The starting design is a 74-residue helical minibinder that lays its third and fourth helices against the N-terminal domain of a DjlA-type co-chaperone from a Flavobacteriales bacterium. All structures and binding outcomes described here are model outputs, not measurements.

Target sequence: MNDQKEDVYAALGHLFYSIAASDGNVAPAEAAKLKALVKAEWMPLEPSRDAVGTDLAYYIEIGFDHAHSSELGPEQAFDRFSTAFHDAPAAFDASTRHMVLRTAKAVANAFAGKSKAEQKVIDRLEKLFA

Starting binder sequence: MSEVERLFEEFEGKFPDQIRRAREVLEELRRGKIEAFEAEDRLSEIVQEMMRKDADLAIKLLSALYREVKRLSQ

The two are predicted to dock like this:
């Protein structure tokens, strides 16, 4: 159970990386802000999932850092998330999908501006969750 | 004075529009006009406007706002 959740939440790190990287490289300062923003956005979910919620935010950061240090292409990172979603769709109930989408939009709007590349990733995510 | 009120007063001069709108969201929540999830969504959008200018404040404020939403929704 914990390993599957860890893998699912690491895949969220790849998703958020794919958005941040969609218009170019992610500078170290931008990566730090993105991780702090993701942690803040997931705070409402953490009260309903005490230790697990805290652990989950940590695994999102690990997944992001892995994609970032590996210099994955944004499409590679999104595809890894998409694969993880299809492998374990039950891990993404309606509340979780809402939180994922809200966080993805926050990343797209807050750090990279409103580029067409980032909006395309948001559109792909919306279709995946449809 | 609550954590949110302290932050509002400290930074209202720098972000007068965003702070005003955030106060309105919290007031609508307190009066039962919107649910917690809608309040969170609107607050997230407001704070995103602050990120490019002062990311440290924006993140701190968002965390405080989410704590306040939880408190008002109990």
């Amino acid at each position: 159970m914990n390993d599957q959740k860890e893998d699912v939440y690491a895949a969220l790190g790849h998703l958020f990386y794919s958005i941040a990287a969609s218009d170019g490289n992610v500078a170290p300062a931008e990566a730090a802000k993105l991780k702090a923003l993701v942690k803040a956005e997931w705070m409402p979910l953490e009260p309903s999932r005490d230790a697990v919620g805290t652990d989950l935010a940590y695994y999102i950061e690990i997944g992001f850092d892995h994609a970032h240090s590996s210099e994955l292409g944004p499409e590679q990172a999104f595809d890894r998330f998409s694969t993880a979603f299809h492998d374990a769709p039950a891990a993404f109930d309606a509340s979780t999908r809402h939180m994922v989408l809200r966080t993805a939009k926050a990343v797209a709007n807050a750090f990279a501006g409103k580029s067409k590349a980032e909006q395309k990733v948001i559109d792909r995510l919306e279709k995946l969750f449809a | 004075m609550s954590e949110v009120e302290r932050l509002f007063e400290e930074f209202e001069g720098k972000f007068p529009d965003q702070i005003r709108r955030a106060r309105e969201v919290l007031e609508e929540l307190r009066r039962g006009k919107i649910e917690a999830f809608e309040a969170e969504d609107r607050l997230s959008e407001i704070v995103q406007e602050m990120m490019r200018k002062d990311a440290d404040l924006a993140i701190k404020l968002l965390s405080a706002l989410y704590r306040e939403v939880k408190r008002l929704s109990q």

On binder helix 3, Phe37 rests against target His98 and Met99. Binder Glu40 and Asp41 form salt bridges with target Arg102, and Asp41 also hydrogen-bonds to target His98. Binder Ser44 and Gln48 hydrogen-bond to target Glu41 and Asn109 respectively, and binder Met51 meets target Ala110. On helix 4, Ile59 covers target Ala36 and Leu37, Leu62 and Tyr66 lie against target Glu41, and Arg67 reaches target Met43. Each trial applies substitutions to the template, the best design so far, which is initially this one.

In trial 1, if Phe37 to Asn, Asp41 to Thr and Ser63 to Gly are introduced, binding is predicted to weaken. Asn37 gives up the ring's contact with target His98 and Met99, and Thr41 keeps neither the hydrogen bond to target His98 nor the salt bridge to target Arg102. Gly63 loses only marginal contacts but may destabilize helix 4. Any of these could contribute, and the template is retained.

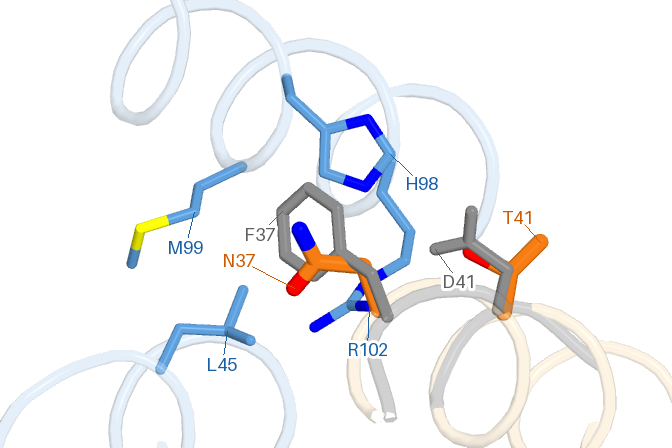
Asp41 to Thr and Phe37 to Asn near target His98, Met99 and Arg102, with old side chains gray, new ones orange and target residues blue. Only one of the repeated predictions is pictured each time, with dashes for its possible hydrogen bonds; some don't hold up in repeat predictions, and the text doesn't count them.

Relative to the template, the trial 2 combination of Glu40 to Arg, Ala55 to Leu and Ser63 to Glu is predicted to bind better. Ala55 only grazes target Lys33, whereas Leu55 fits against target Lys33, Ala110 and Phe111, a plausible hydrophobic gain. Arg40 lies along target Leu45 and Arg102, although it replaces a salt bridge with neighbouring positive charges. Glu63 remains peripheral, binder Lys70 gains target Leu45, and binder Tyr66 leaves target Pro44. All three substitutions are carried forward.

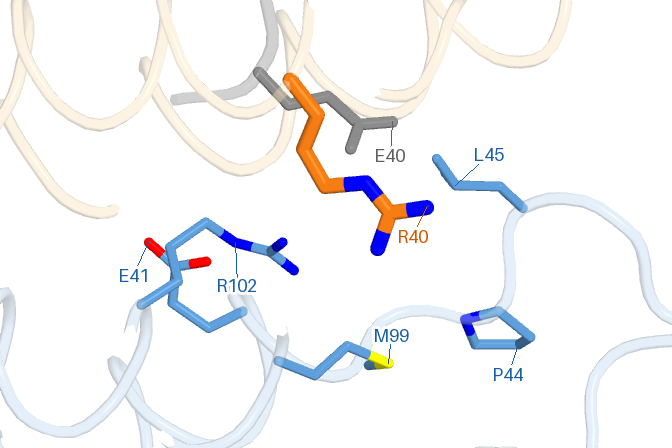
Glu40 to Arg, with target Pro44, Leu45 and Arg102.

Under Asp41 to Ile, Arg52 to Leu and Asp56 to His, in trial 3, the modelled interaction is strongly disfavoured. The variant cannot be placed reliably on the target. In the template, Asp41 and Asp56 pair with target Arg102 and Lys33, and Arg52 touches target Gly113. Removing both acids probably matters, since they complement basic target residues at separate ends of the site.

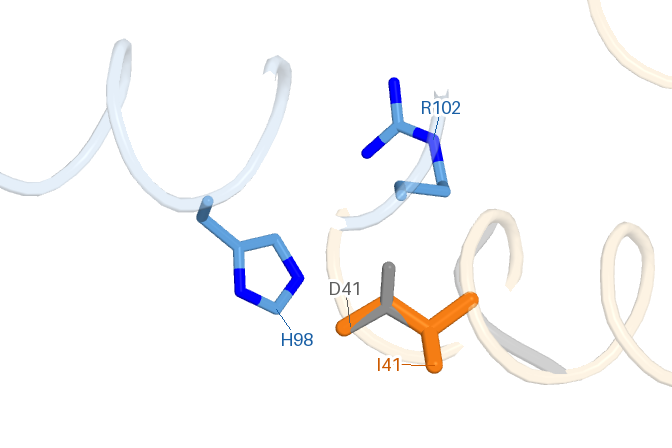
Asp41 to Ile, laid onto the template's pose beside target His98 and Arg102.

With Leu55 to Glu and Ile59 to Gln, the trial 4 variant's predicted grip is much looser than before. Again no dependable binding mode emerges. The original side chains cover a largely nonpolar patch formed by target Ala36, Leu37, Ala110 and Phe111, where polar replacements would likely shed water without finding enough partners.

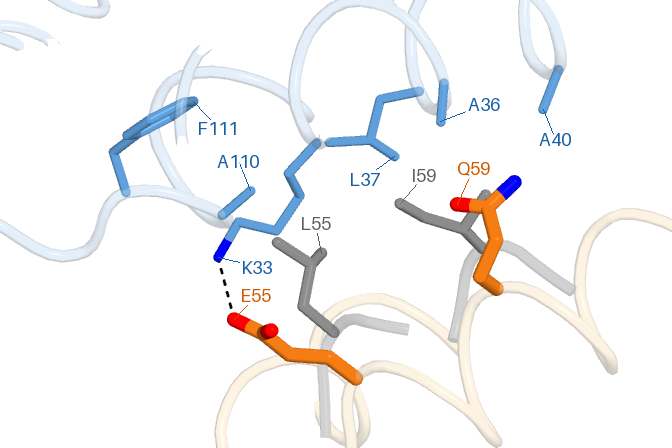
Leu55 to Glu and Ile59 to Gln, with target Lys33, Ala36, Leu37, Ala110 and Phe111.

If Asp41 to Pro and Leu55 to Phe are introduced, as in trial 5, binding is expected to weaken. Pro41 loses the polar links to target His98 and Arg102 and may distort helix 3. Phe55 keeps target Lys33 and Ala110 but misses Phe111, and the salt bridge from binder Asp56 to target Lys33 disappears. The larger side chain thus offers no wider coverage.

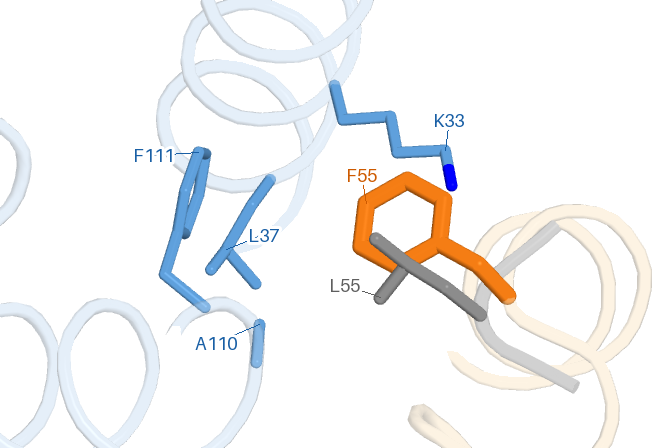
Leu55 to Phe, with target Lys33, Ala110 and Phe111.

Relative to the template, Leu62 to Asn with Lys70 to Tyr, in trial 6, is predicted to bind far worse. The complex is too uncertain for new contacts to be assigned. In the template, Leu62 lies against target Glu41 and Lys70 against target Leu45. Either the loss of leucine's nonpolar bulk or the exchange of a flexible cation for a ring could be responsible.

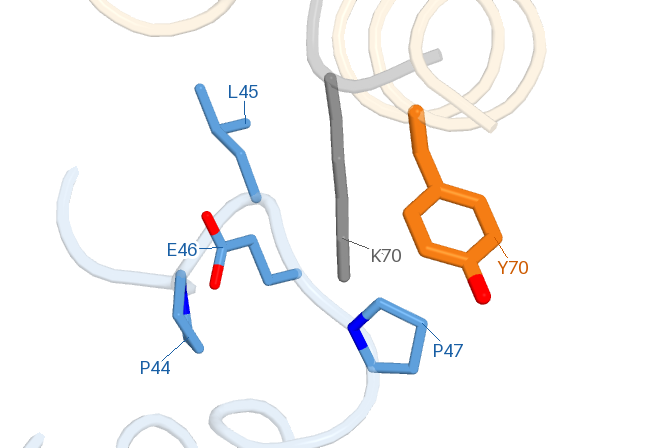
Lys70 to Tyr beside target Pro44, Leu45, Glu46 and Pro47.

Under Gln48 to Asn, Met51 to Ser and Ile59 to Met, in trial 7, the computed interaction is disfavoured. The shorter Asn48 still touches target Ala106 and Asn109 but loses the hydrogen bond to the latter. Met51 spans target Leu37, Ala106, Asn109 and Ala110, whereas Ser51 reaches only Ala110. Met59 preserves isoleucine's partners, and binder Lys70 gains a salt bridge to target Asp50, so the shortened helix 3 side chains are the likelier cause.

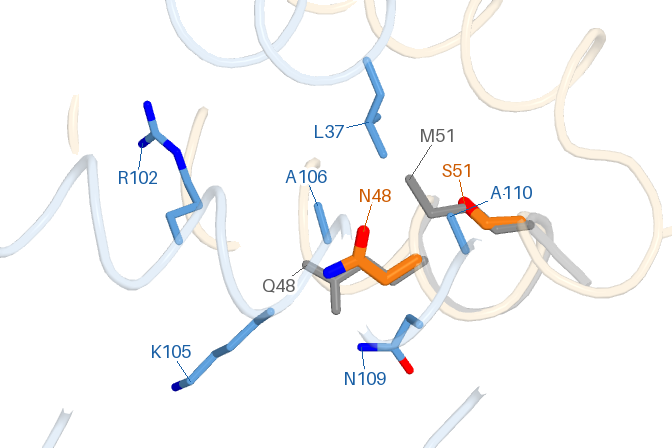
Gln48 to Asn and Met51 to Ser, with target Leu37, Ala106, Asn109 and Ala110.

With Arg20 to Glu, Leu57 to Glu and Lys70 to Arg, the trial 8 variant's predicted grip is tighter than before. Lys70 contacts only target Leu45, but Arg70 extends across target Met43, Leu45 and Pro47, hydrogen-bonds to the Pro44 backbone and forms a salt bridge with Asp50. Binder Arg40 gains a hydrogen bond to the target Glu41 backbone, and binder Glu63 settles against target Ala40. Binder positions 20 and 57 lie off the interface, which points to Arg70 without isolating it. This variant becomes the template.

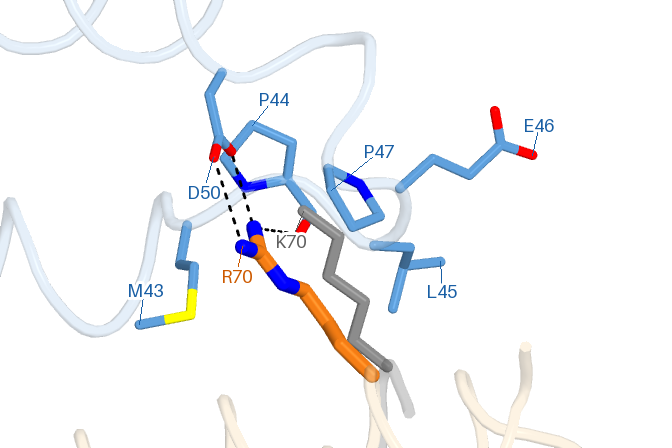
Lys70 to Arg, with target Met43, Pro44, Leu45, Pro47 and Asp50.

In trial 9, if Asp56 to Ser and Tyr66 to Gln are introduced, modelled binding weakens. Ser56 lacks the charge to pair with target Lys33. Tyr66 covers target Ala40, Glu41 and Met43 and hydrogen-bonds to Glu41, while Gln66 retains only Met43. Binder Arg40 also loses its bond to the target Glu41 backbone. New contact between binder Leu62 and target Ala40 apparently does not compensate.

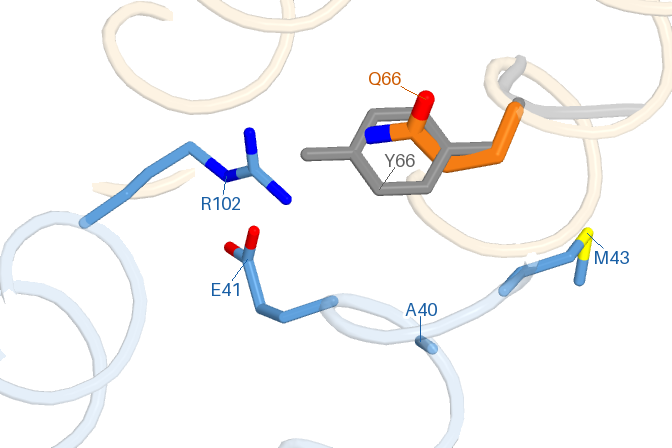
Tyr66 to Gln, with target Ala40, Glu41 and Met43.

Relative to the template, Leu62 to Arg with Gln74 to Arg, in trial 10, is predicted to bind far worse. No credible arrangement of the complex is obtained. Gln74 only brushes target Pro47, making position 62 the stronger suspect. Although arginine could in principle pair with target Glu41, a long, charged side chain may not fit the space that leucine occupies.

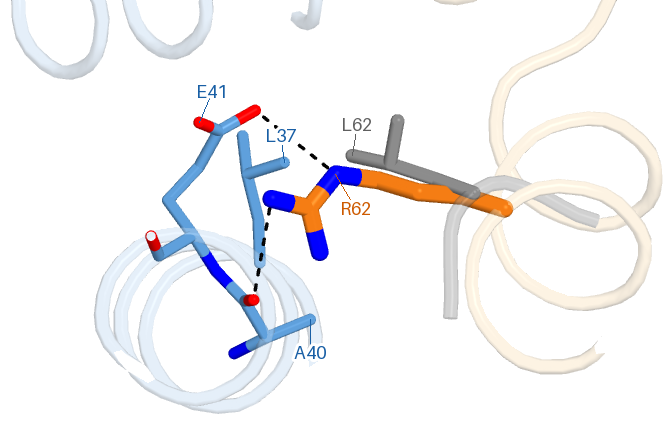
Leu62 to Arg, with target Leu37, Ala40 and Glu41.

Under Ala36 to Ser, Arg40 to Glu and Leu62 to Glu, in trial 11, the predicted interaction is strongly disfavoured. Glu62 brings a negative charge close to target Glu41, and binder Tyr66 loses its snug fit against that residue. Glu40 meets target Pro44 but forfeits arginine's contact with target Leu45 and its hydrogen bonds to the Glu41 and Met43 backbone. Binder Arg70 loses target Met43 and Pro44, and Ser36 makes no lasting contact. Repulsion and a less engaged target loop are both plausible causes.

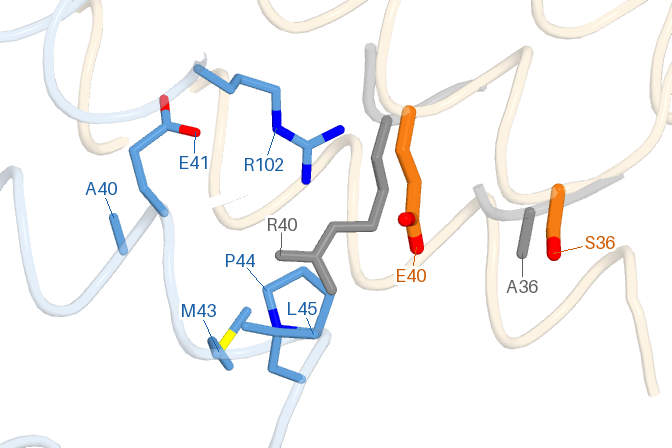
Arg40 to Glu and Ala36 to Ser, with target Glu41, Met43, Pro44, Leu45 and Arg102.

With Phe37 to Ile and Ser73 to Ala, the trial 12 variant's computed grip is tighter than before. The contacts do not explain this. Phe37 rests on target His98, whereas Ile37 only skims target Leu45 and His98, position 73 stays off the interface, and binder Arg40 loses its hydrogen bonds to the target backbone. Alanine may stabilize the end of helix 4. Both substitutions enter the template.

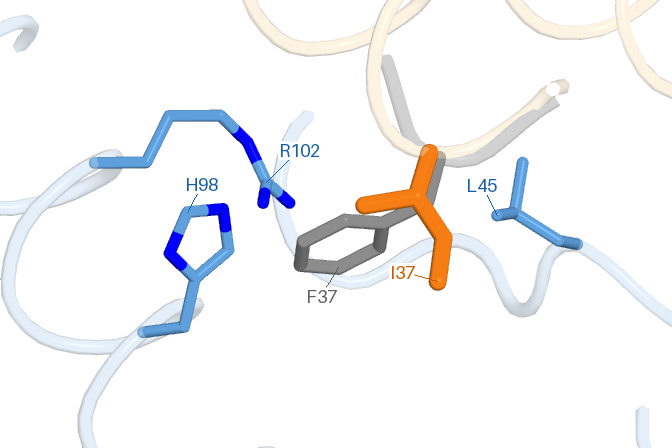
Phe37 to Ile, with target Leu45, His98 and Arg102.

If Ala36 to Tyr, Arg70 to Lys and Gln74 to Met are introduced, as in trial 13, binding is predicted to weaken sharply. Lys70 keeps target Leu45 and Asp50 and bonds to the Pro44 backbone, but no longer covers Met43 or Pro47. Tyr36 and Met74 find no stable partners, and binder Gln48 leaves target Lys105. Binder Arg40 regains its backbone hydrogen bonds, which therefore track the outcomes poorly. Lysine's narrower coverage may explain part of the decline.

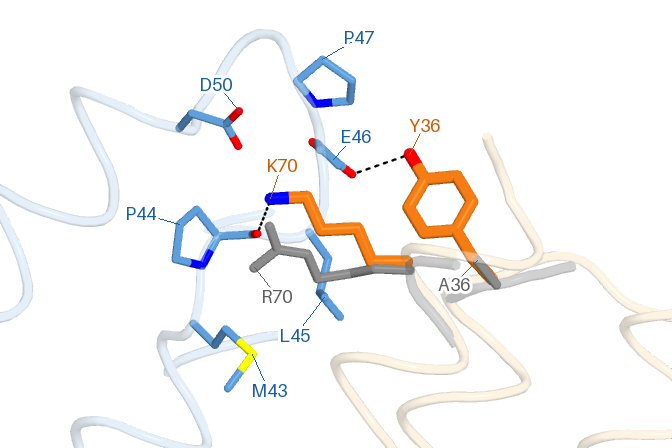
Arg70 to Lys and Ala36 to Tyr, with target Met43, Pro44, Leu45, Pro47 and Asp50.

Relative to the template, Arg52 to Ile with Leu55 to Ala, in trial 14, is expected to bind worse. Ile52 contacts target Asn109 instead of Gly113, and Ala55 falls short of target Phe111. Binder Asp56 also disengages from target Lys33, and binder Glu63 from target Ala40. The result is consistent with leucine helping to seat this end of helix 4.

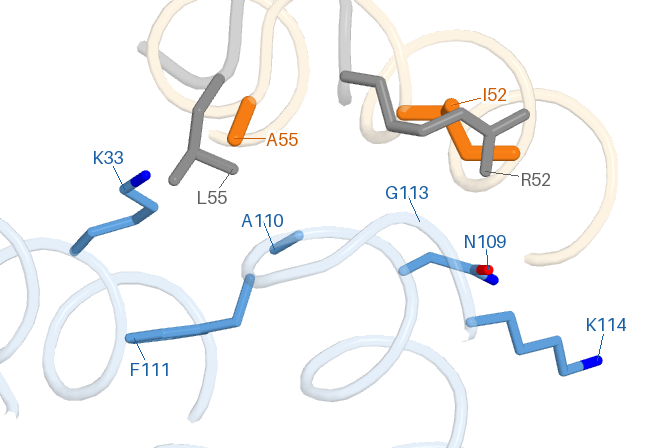
Leu55 to Ala and Arg52 to Ile, with target Lys33, Asn109, Ala110, Phe111 and Gly113.

Under Leu55 to Ile, Glu63 to Phe and Tyr66 to Ile, in trial 15, the modelled interaction is strongly disfavoured. Ile55 misses target Phe111, and Ile66 keeps target Met43 but loses Ala40 and Glu41, including the hydrogen bond. Phe63 spreads across target Lys39, Ala40 and Met43, yet binder Gln48 and Met51 lose contacts along the target helix bearing Lys105, Ala106 and Asn109. Added nonpolar surface appears not to replace a specific fit.

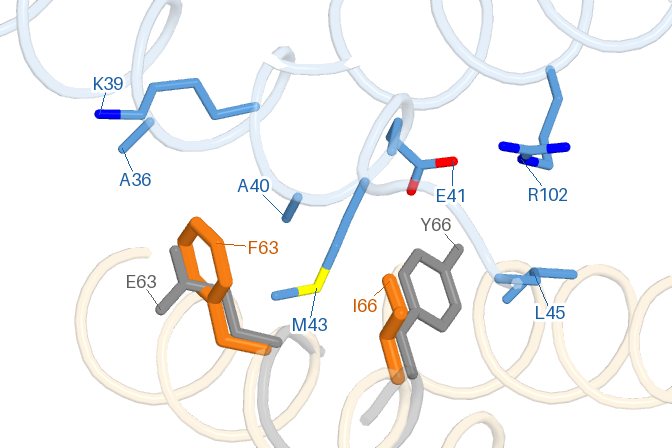
Tyr66 to Ile and Glu63 to Phe, with target Lys39, Ala40, Glu41 and Met43.

With Gln48 to Ile, Ile59 to Leu and Leu62 to His, the trial 16 variant's predicted grip is much looser than before. Ile48 cannot hydrogen-bond to target Asn109 and leaves Lys105, while Leu59 loses target Ala36. His62 gains a hydrogen bond to target Glu41, but contacts from binder Arg52, Asp56 and Glu63 fall away, suggesting a poorer fit overall.

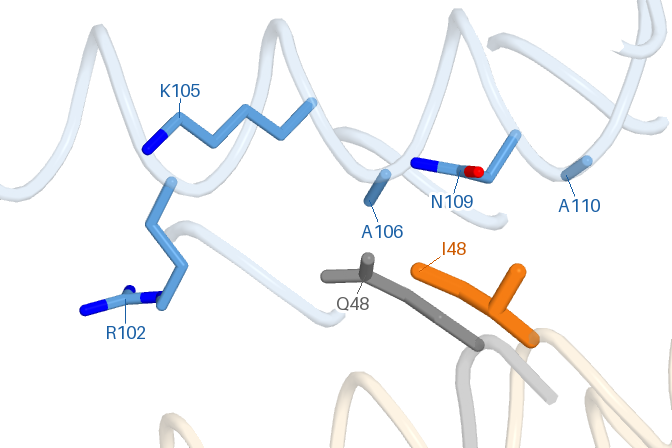
Gln48 to Ile, with target Lys105, Ala106 and Asn109.

In trial 17, if Gln48 to Tyr, Ile59 to Val and Leu62 to Asn are introduced, computed binding weakens sharply. The variant has no well-defined position on the target. Tyrosine may crowd the space glutamine fills beside target Ala106 and Asn109, while valine and asparagine reduce the nonpolar bulk facing target Leu37 and Glu41. These effects cannot be separated.

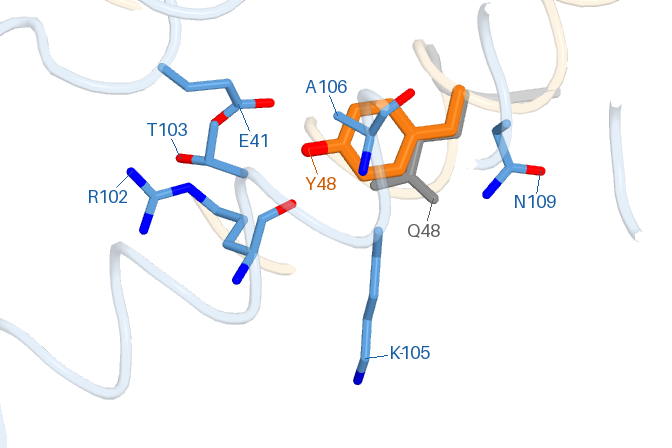
Gln48 to Tyr, laid onto the template's pose beside target Lys105, Ala106 and Asn109.

Relative to the template, Arg52 to Ser with Arg70 to Phe, in trial 18, is predicted to bind far worse. Ser52 gives up target Gly113 and scarcely reaches Asn109. Phe70 lies against target Leu45, Glu46 and Pro47 but loses Met43 and the salt bridge to Asp50. Nonpolar contact alone seems insufficient at this loop.

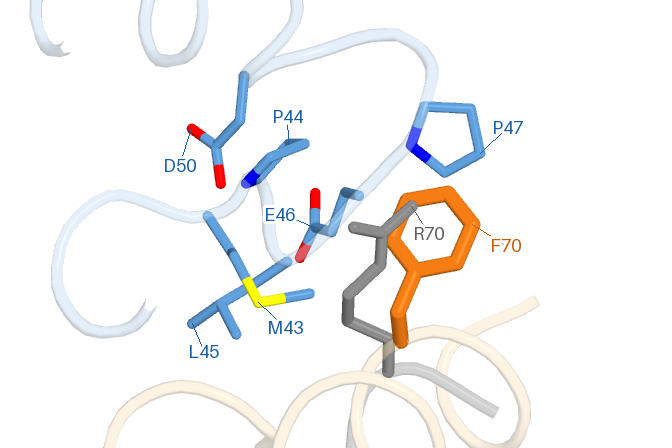
Arg70 to Phe, with target Met43, Leu45, Glu46, Pro47 and Asp50.

Under Ile59 to Val, Leu62 to Gln and Arg70 to Lys, in trial 19, the predicted interaction is strongly disfavoured. Val59 loses target Lys33, Lys70 loses target Met43 despite keeping the Asp50 salt bridge, and binder Leu55 leaves target Phe111. Gln62 hydrogen-bonds to target Glu41, but as with histidine, that bond does not rescue the variant.

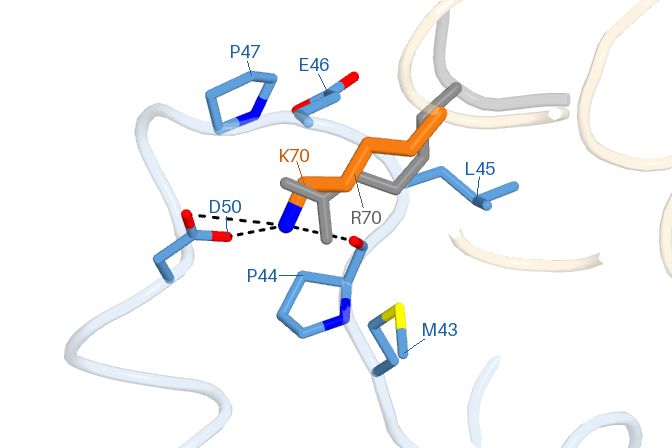
Arg70 to Lys, with target Met43, Pro44, Leu45, Pro47 and Asp50.

The best design overall is the trial 12 variant, which has a confidently modelled interface and is predicted to bind far better than the start. It carries Arg20 to Glu, Phe37 to Ile, Glu40 to Arg, Ala55 to Leu, Leu57 to Glu, Ser63 to Glu, Lys70 to Arg and Ser73 to Ala.

Final binder sequence: MSEVERLFEEFEGKFPDQIERAREVLEELRRGKIEAIEARDRLSEIVQEMMRKDLDEAIKLLEALYREVRRLAQ

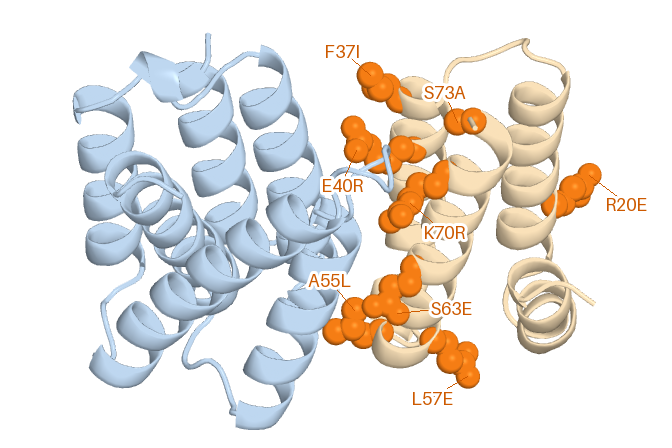
The final complex, with the target pale blue, the binder pale orange and side chains that differ from the start as orange spheres.

Because substitutions are always tested in groups, the preferences at individual positions are inferences. The predictions favour a nonpolar centre, with binder Met51, Leu55 and Ile59 covering target Leu37, Ala110, Phe111 and their neighbours. Leucine is the only residue tried at position 55 that reaches target Phe111. Beside target Glu41, they favour binder Leu62 together with the ring and hydroxyl of Tyr66. Every variant with a polar or charged residue at position 62 fares far worse.

Around this centre, the predictions favour matched polar groups: binder Asp41 for target His98 and Arg102, Asp56 for target Lys33, and Gln48 for target Asn109, with Ser44 bonding to target Glu41 left untested. At the target loop, they favour binder Arg70, which combines broad contact with a salt bridge to target Asp50, and accept Arg40 against target Leu45 despite the like charge nearby. Binder position 37 need not be aromatic. The changes to avoid are shrinking the central side chains or making them polar, removing the paired acids, and replacing Tyr66 or Arg70 with residues that keep only part of their contacts.